User: What chemical problem does this site on a eukaryotic CENP-V/GFA domain-containing protein pose for a 68-residue minibinder?

Target: MTTNETTAVLHKGSCHCGKIRFEVEAPEKITCVTCNCSICNKKQNHHFIVPRSKFRLLEGADFITTYTFNTHMAKHTFCKVCGVQSFYTPRSNPDGVGVMPHCIDGDTLKEVKVIDFDGSNWEQSILLERGQQVQQFSKQ

Starting binder: QSQEEREMEEFIALMDQMMQEMMQAVQNGEYEDGEDMADAMQQMLQAAENEQQQEVAEKYVRAFIRLQ

Computed backbone of the complex, before any changes:
Amino acid sequence: MTTNETTAVLHKGSCHCGKIRFEVEAPEKITCVTCNCSICNKKQNHHFIVPRSKFRLLEGADFITTYTFNTHMAKHTFCKVCGVQSFYTPRSNPDGVGVMPHCIDGDTLKEVKVIDFDGSNWEQSILLERGQQVQQFSKQ
Amino acid sequence: QSQEEREMEEFIALMDQMMQEMMQAVQNGEYEDGEDMADAMQQMLQAAENEQQQEVAEKYVRAFIRLQ
């Protein structure tokens, strides 16, 4: 049997202390988009996103602590015992779950491809563009 | 036109629509930070249902990044 289709497998994951355990259906090969902006570096929130129907919390609901800020749309979930963030709800994908591949246990993930987004240059470029627009109007 | 070709055409139309919406969101200042934008790009990757669609989605993500 030959297939060119992406085959989903069941991945098992956990926090560090093991109190939070979950499963996610996803391909053996996944692609992350990573950002090097200051907040991404501090959080180490490198993840891939699946539909919520493909994610299942097995244990540890009582050990989840949730942090929200600003619009309160993104839900950053952590194990309140060990502090590890294994998954979260993105603002841009409220019906999805971001899952950290480094929290997947065992060998079911065969490849993690990374697409780098230089978020620090994007932030600097946006501030420069806004400053150039103001400066341009001042010279008029 | 095969079913696979029609499905790919529909997928590309979806990618074009998502790209247009993301470019508009950038224009409107709707993204809070780079993580927020990266998560929006993940929507394009999430929509892929097979390896060929995944490769297309990755090209769209890289193209969006280059436009920033």

Reply: The binder must cover exposed hydrophobic side chains, including the target's Val33, Ile49, Ile115 and Phe117, while satisfying nearby backbone groups and the charges of Lys43, Arg91 and Lys113. Its second and third helices supply most of the contact. All structures and binding effects here come from computational prediction, not laboratory measurement.

User: Describe the change in predicted affinity from Q46G. The binder's Gln46 rests against target Ile49 and Pro51 and hydrogen-bonds to Asn93.

Reply: Predicted affinity holds steady, so the starting binder remains the working design. Glycine only grazes target Ile49, which suggests that the glutamine's contacts contribute little overall.

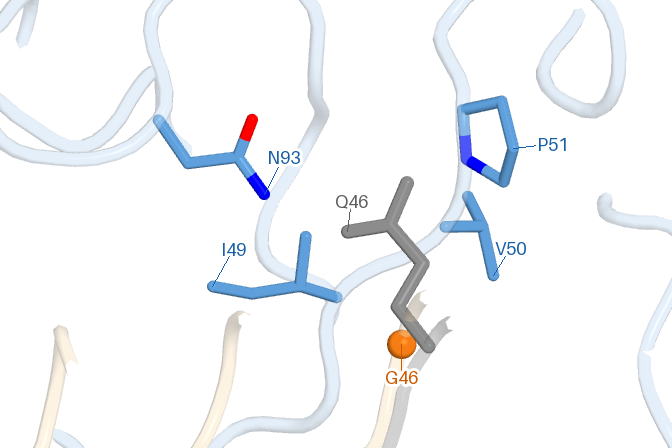
Q46G is shown near target Ile49, Pro51 and Asn93, with the old side chain gray, the new residue orange and the target blue. Throughout, dashed lines are the polar contacts of just the one model drawn; the text goes by what most predictions agree on, which may be fewer bonds.

User: Is A40N/E58Y worth it? Binder Ala40 brushes target Ser92, while Glu58 hydrogen-bonds to Thr31, touches Ile115 and forms a salt bridge with Lys113.

Reply: Probably not; binding is predicted to fall. Asn40 still only brushes the target. Tyr58 keeps the hydrogen bond and lies against target Lys113 and Ile115, but cannot pair charges. The lost salt bridge is a plausible cause, though neither replacement is tried alone.

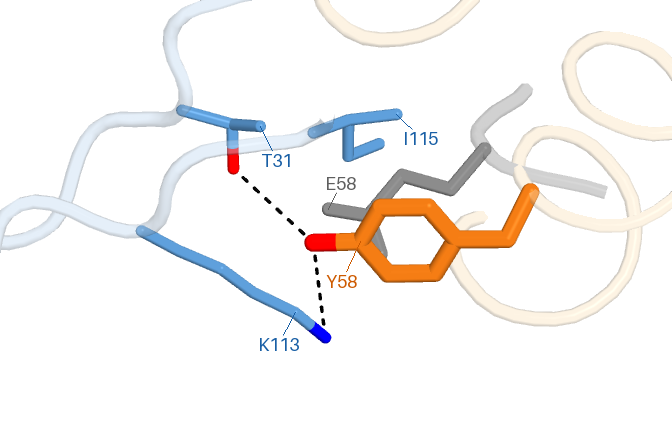
E58Y is shown with target Thr31, Lys113 and Ile115.

User: Binder Arg62, in the third helix, leans on target Ile115. Would R62W outcompete the working design?

Reply: Plausibly not; they look evenly matched in the prediction. Tryptophan meets the same isoleucine and finds no further partner, so its larger hydrophobic surface seems to go unused.

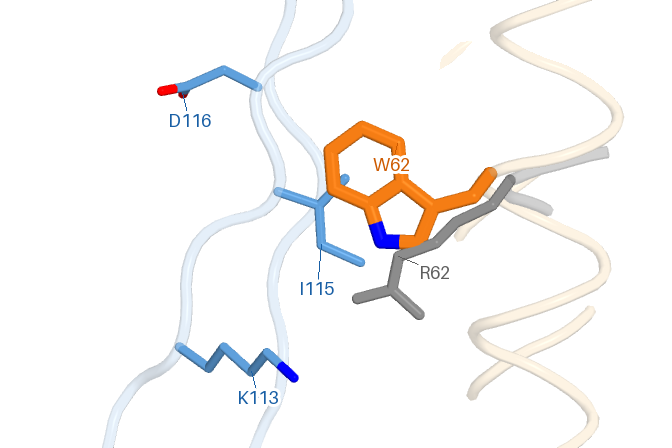
R62W is shown with target Lys113, Ile115 and Asp116.

User: What does Q42I do to binding? Binder Gln42 touches target Val33 and Ile49 and hydrogen-bonds to the backbone of His47.

Reply: Nothing notable is predicted, and the glutamine stays. Isoleucine contacts all three target residues but cannot make the hydrogen bond. Added hydrophobic contact may just offset that loss.

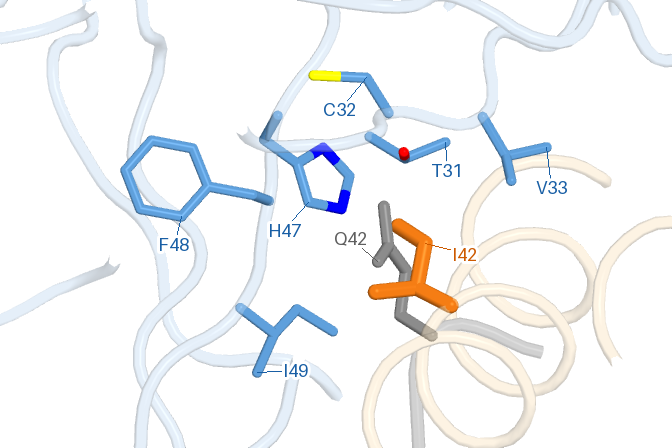
Q42I is shown with target Val33, His47 and Ile49.

User: How would you characterise the impact on the bound state of Q42N, replacing that same glutamine?

Reply: The modelled bound state is stabilised, and Q42N enters the working design. Asparagine keeps contact with target Val33 and Ile49 but hydrogen-bonds to the backbone of Val33 instead of His47. The shorter amide probably suits this strand better than glutamine, while offering a bond that isoleucine cannot.

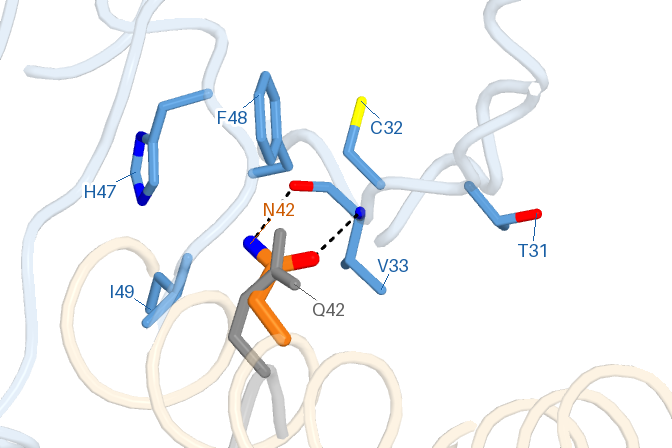
Q42N is shown with target Val33, His47 and Ile49.

User: How does predicted affinity change with M41I/R62K? Binder Met41 lies against target Val33 and Phe117, and Arg62 against Ile115.

Reply: Predicted affinity falls, so both are dropped. Ile41 keeps the methionine's partners, whereas Lys62 loses target Ile115 and sits near the similarly charged Lys113. Repulsion could contribute, as could a poorer fit of the branched isoleucine; this trial cannot separate them.

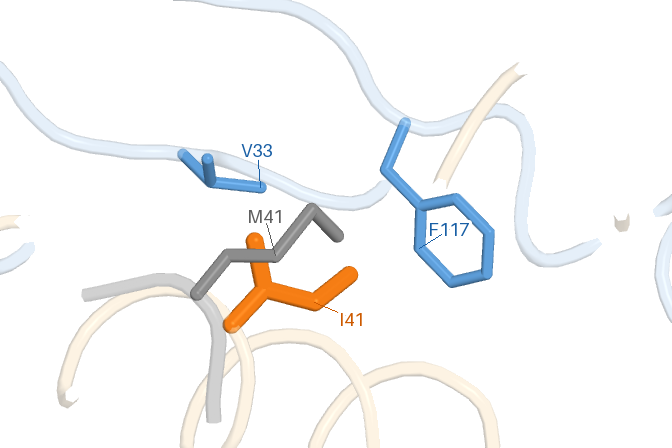
M41I is shown with target Val33 and Phe117.

User: Consider Q43Y/Q46G. Binder Gln43 now touches target Asn93, and Gln46 touches Ile49 and Pro51. Is it worthwhile?

Reply: Probably, yes. A gain in binding is predicted, and both replacements are carried forward. Tyr43 spreads across target Ile49, Asn93, Asp95 and Gly96, hydrogen-bonding to Asp95, while Gly46 makes only faint contact. Since Q46G alone changes little in the starting binder, tyrosine is the likelier source, though glycine may make room for its ring.

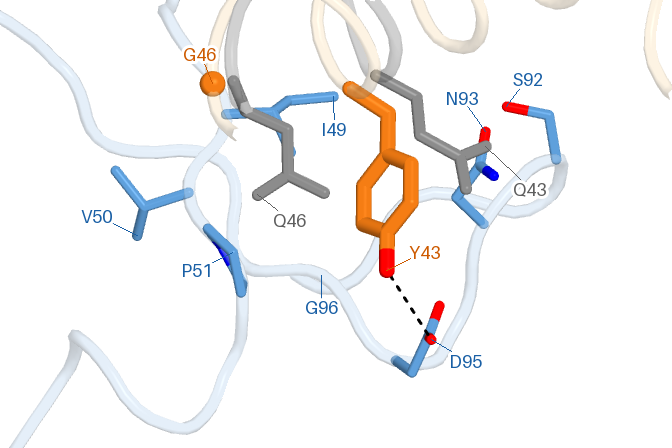
Q43Y/Q46G is shown with target Ile49, Pro51, Asn93, Asp95 and Gly96.

User: Would E35D/V61M beat the working design? Binder Glu35 touches target Cys40 and forms a salt bridge with Lys43; Val61 skims Val33 and Ile115.

Reply: No, it is predicted to lose. Met61 meets target Val33 and Ile115 more fully, but Asp35 retains only Cys40. Aspartate has the same charge as glutamate yet appears too short to reach the lysine. The methionine may also share responsibility.

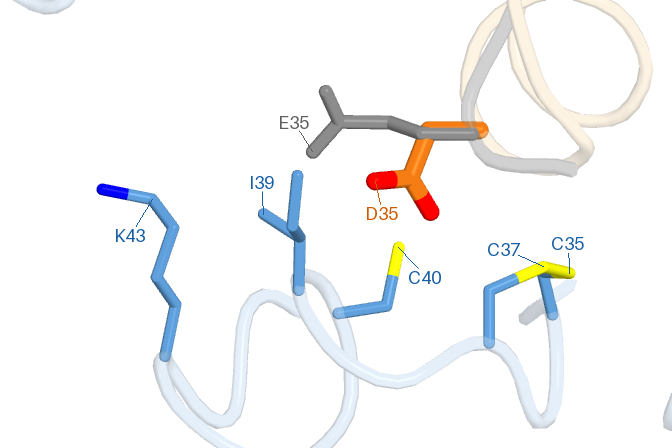
E35D is shown with target Ile39, Cys40 and Lys43.

User: What does E35I/Q68G do? It replaces that same glutamate and the binder's terminal Gln68, which rests on target Trp122.

Reply: It weakens predicted binding and is set aside. Ile35 contacts target Ile39 and Cys40 without a salt bridge, and Gly68 scarcely reaches Trp122. Both trials that lose the bridge to target Lys43 fare worse, which hints at its value, although each includes another replacement.

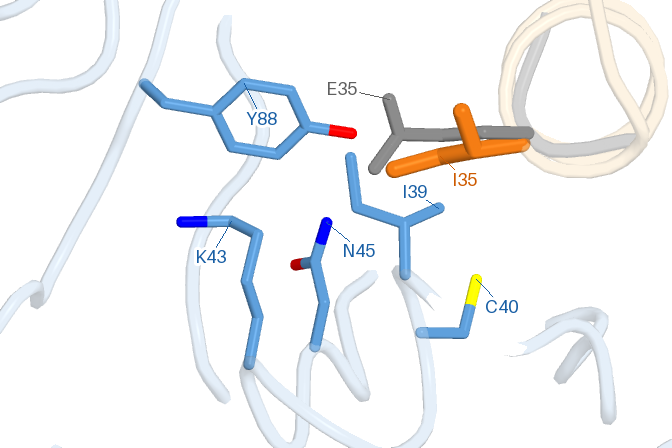
E35I is shown with target Ile39, Cys40 and Lys43.

User: Binder Glu49, in a loop, has fleeting contact with target Thr6, Thr7 and Lys54. How does E49Q affect the bound state?

Reply: The computed bound state is essentially unaltered, and glutamate stays. Glutamine still grazes target Thr7 and Lys54, so the charge at this edge seems to matter little.

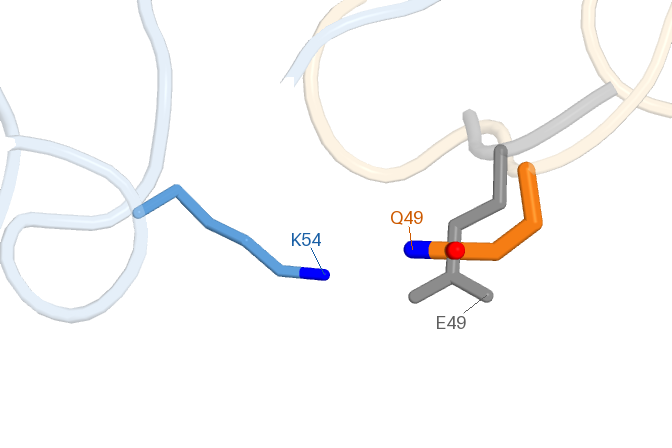
E49Q is shown with target Lys54.

User: Describe the predicted effect of V61Y/I65Y. Binder Val61 skims target Val33 and Ile115, and Ile65 sits against Phe117.

Reply: Predicted affinity falls sharply, so neither is kept. Tyr61 contacts target Val33 and Ile115, and Tyr65 meets Phe117 and hydrogen-bonds to the backbone of Asp118. However, binder Leu45 loses target Thr31 and Cys32, and binder Gly34 loses its backbone hydrogen bond to target Glu123. Together, the bulky rings may push the second helix out of place.

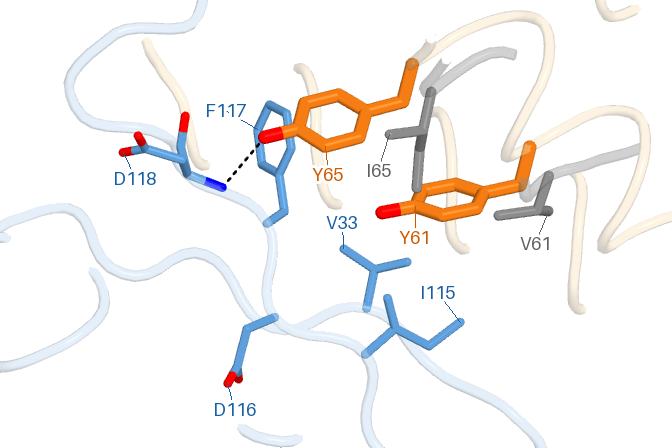
V61Y/I65Y is shown with target Val33, Ile115, Phe117 and Asp118.

User: Is Q54M worth making? In the working design, binder Gln54 only brushes target Lys29, Ile30 and Thr31.

Reply: Probably, yes; stronger binding is predicted, and the working design gains Met54. It settles against target Ile30 and Thr31, with other contacts unchanged. A flexible, nonpolar chain likely covers this strand at a lower desolvation cost than an amide.

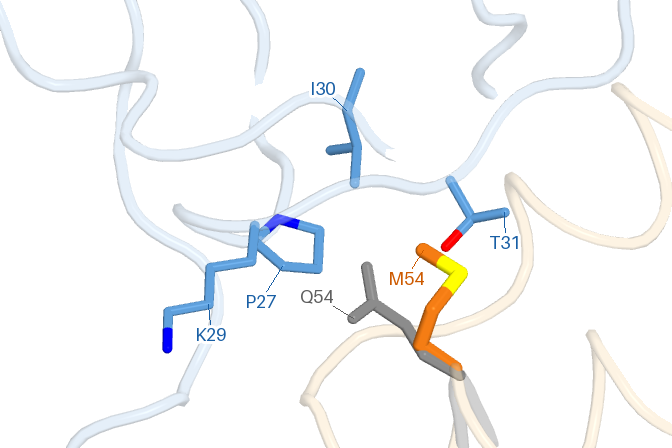
Q54M is shown with target Lys29, Ile30 and Thr31.

User: Binder Leu45, in the second helix, sits against target Thr31 and Cys32. Would L45P outcompete the working design?

Reply: No, it is predicted to lose by a wide margin. Proline keeps only target Thr31, and binder Gly34 and Tyr43 lose contacts with target Glu123 and Asp95, respectively. Lacking a backbone NH, proline probably distorts the helix as well as covering less surface.

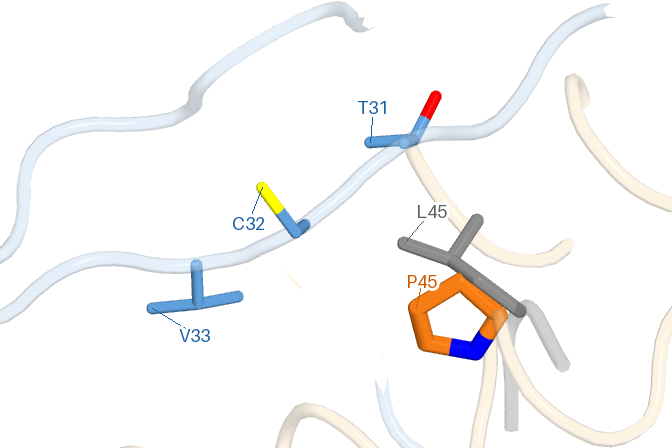
L45P is shown with target Thr31, Cys32 and Val33.

User: What does Q3D do to binding? Binder Gln3, in the first helix, has no lasting target contact.

Reply: Predicted binding holds steady, and the working design is unchanged. Aspartate finds no stable partner either, as expected away from the interface.

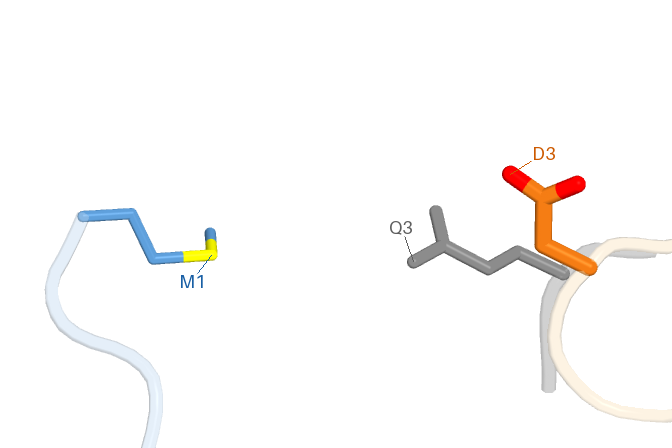
Q3D is shown with target Met1.

User: What is the impact of G46N on the bound state? Binder Gly46 just grazes target Ile49 and Pro51.

Reply: The modelled bound state is strongly destabilised, so glycine stays. Asn46 contacts target Ile49, while binder Asp39 and Tyr43 both lose their hold on it. Glutamine is tolerated here before Tyr43 arrives, so the likely problem is crowding beside that ring.

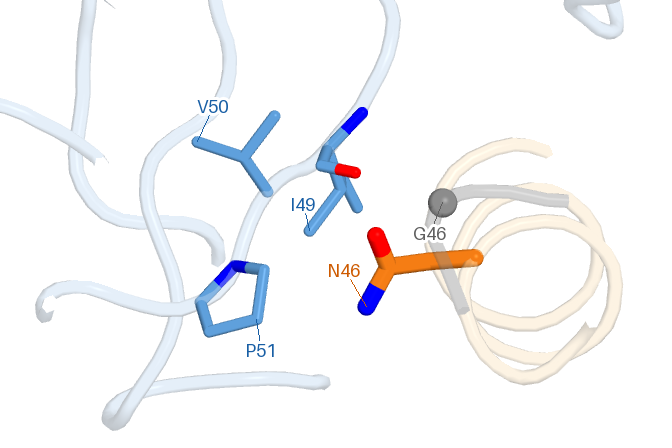
G46N is shown with target Ile49, Val50 and Pro51.

User: How does predicted affinity respond to E51S? Binder Glu51, in the third helix, touches target Thr6.

Reply: Predicted affinity stays about the same, and the replacement is not adopted. Serine makes no steady target contact, suggesting that this peripheral touch is dispensable.

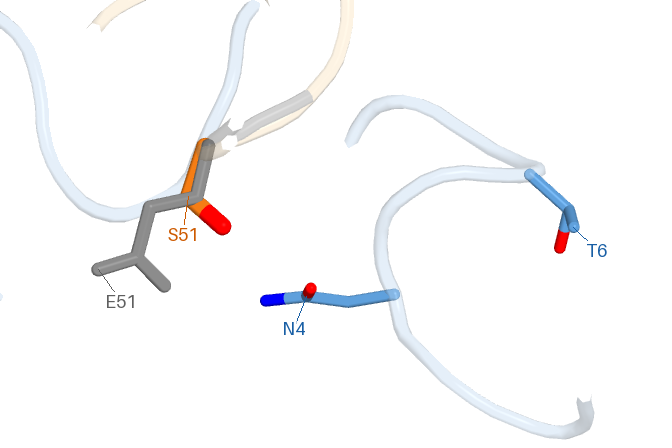
E51S is shown with target Asn4 and Thr6.

User: Which design comes out best overall?

Reply: The one carrying Q42N/Q43Y/Q46G/Q54M. It is predicted to bind far better than the starting binder, with a confidently modelled interface.

Final binder: QSQEEREMEEFIALMDQMMQEMMQAVQNGEYEDGEDMADAMNYMLGAAENEQQMEVAEKYVRAFIRLQ

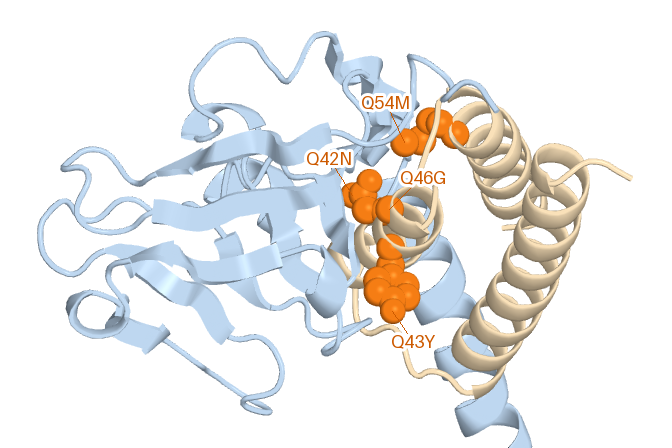
The final complex shows the target in pale blue, the binder in pale orange and the changed side chains as orange spheres.

User: What does this target want from a binder?

Reply: The predictions favor a short amide at binder position 42 for the target's Val33 backbone, tyrosine at 43 reaching target Ile49 and Asp95, and glycine beside it at 46. They also favor methionine at 54 and leucine at 45 along the target strand around Thr31.

Binder Met37, Met41, Val61 and Ile65 supply nonpolar cover for target Val33, Ile115, Phe117 and Trp122. Glutamates at binder 35 and 58 pair with target Lys43 and Lys113 and look worth keeping, though that evidence comes from paired replacements. Binder Glu32 and Asp36 pair with target Arg91, and binder Asp39 hydrogen-bonds to target His47 and Tyr88, but these positions are never varied.

Binder positions 3, 49 and 51 tolerate the replacements tried. The predictions argue against proline at 45, tyrosines at both 61 and 65, and crowding position 46 once Tyr43 is present.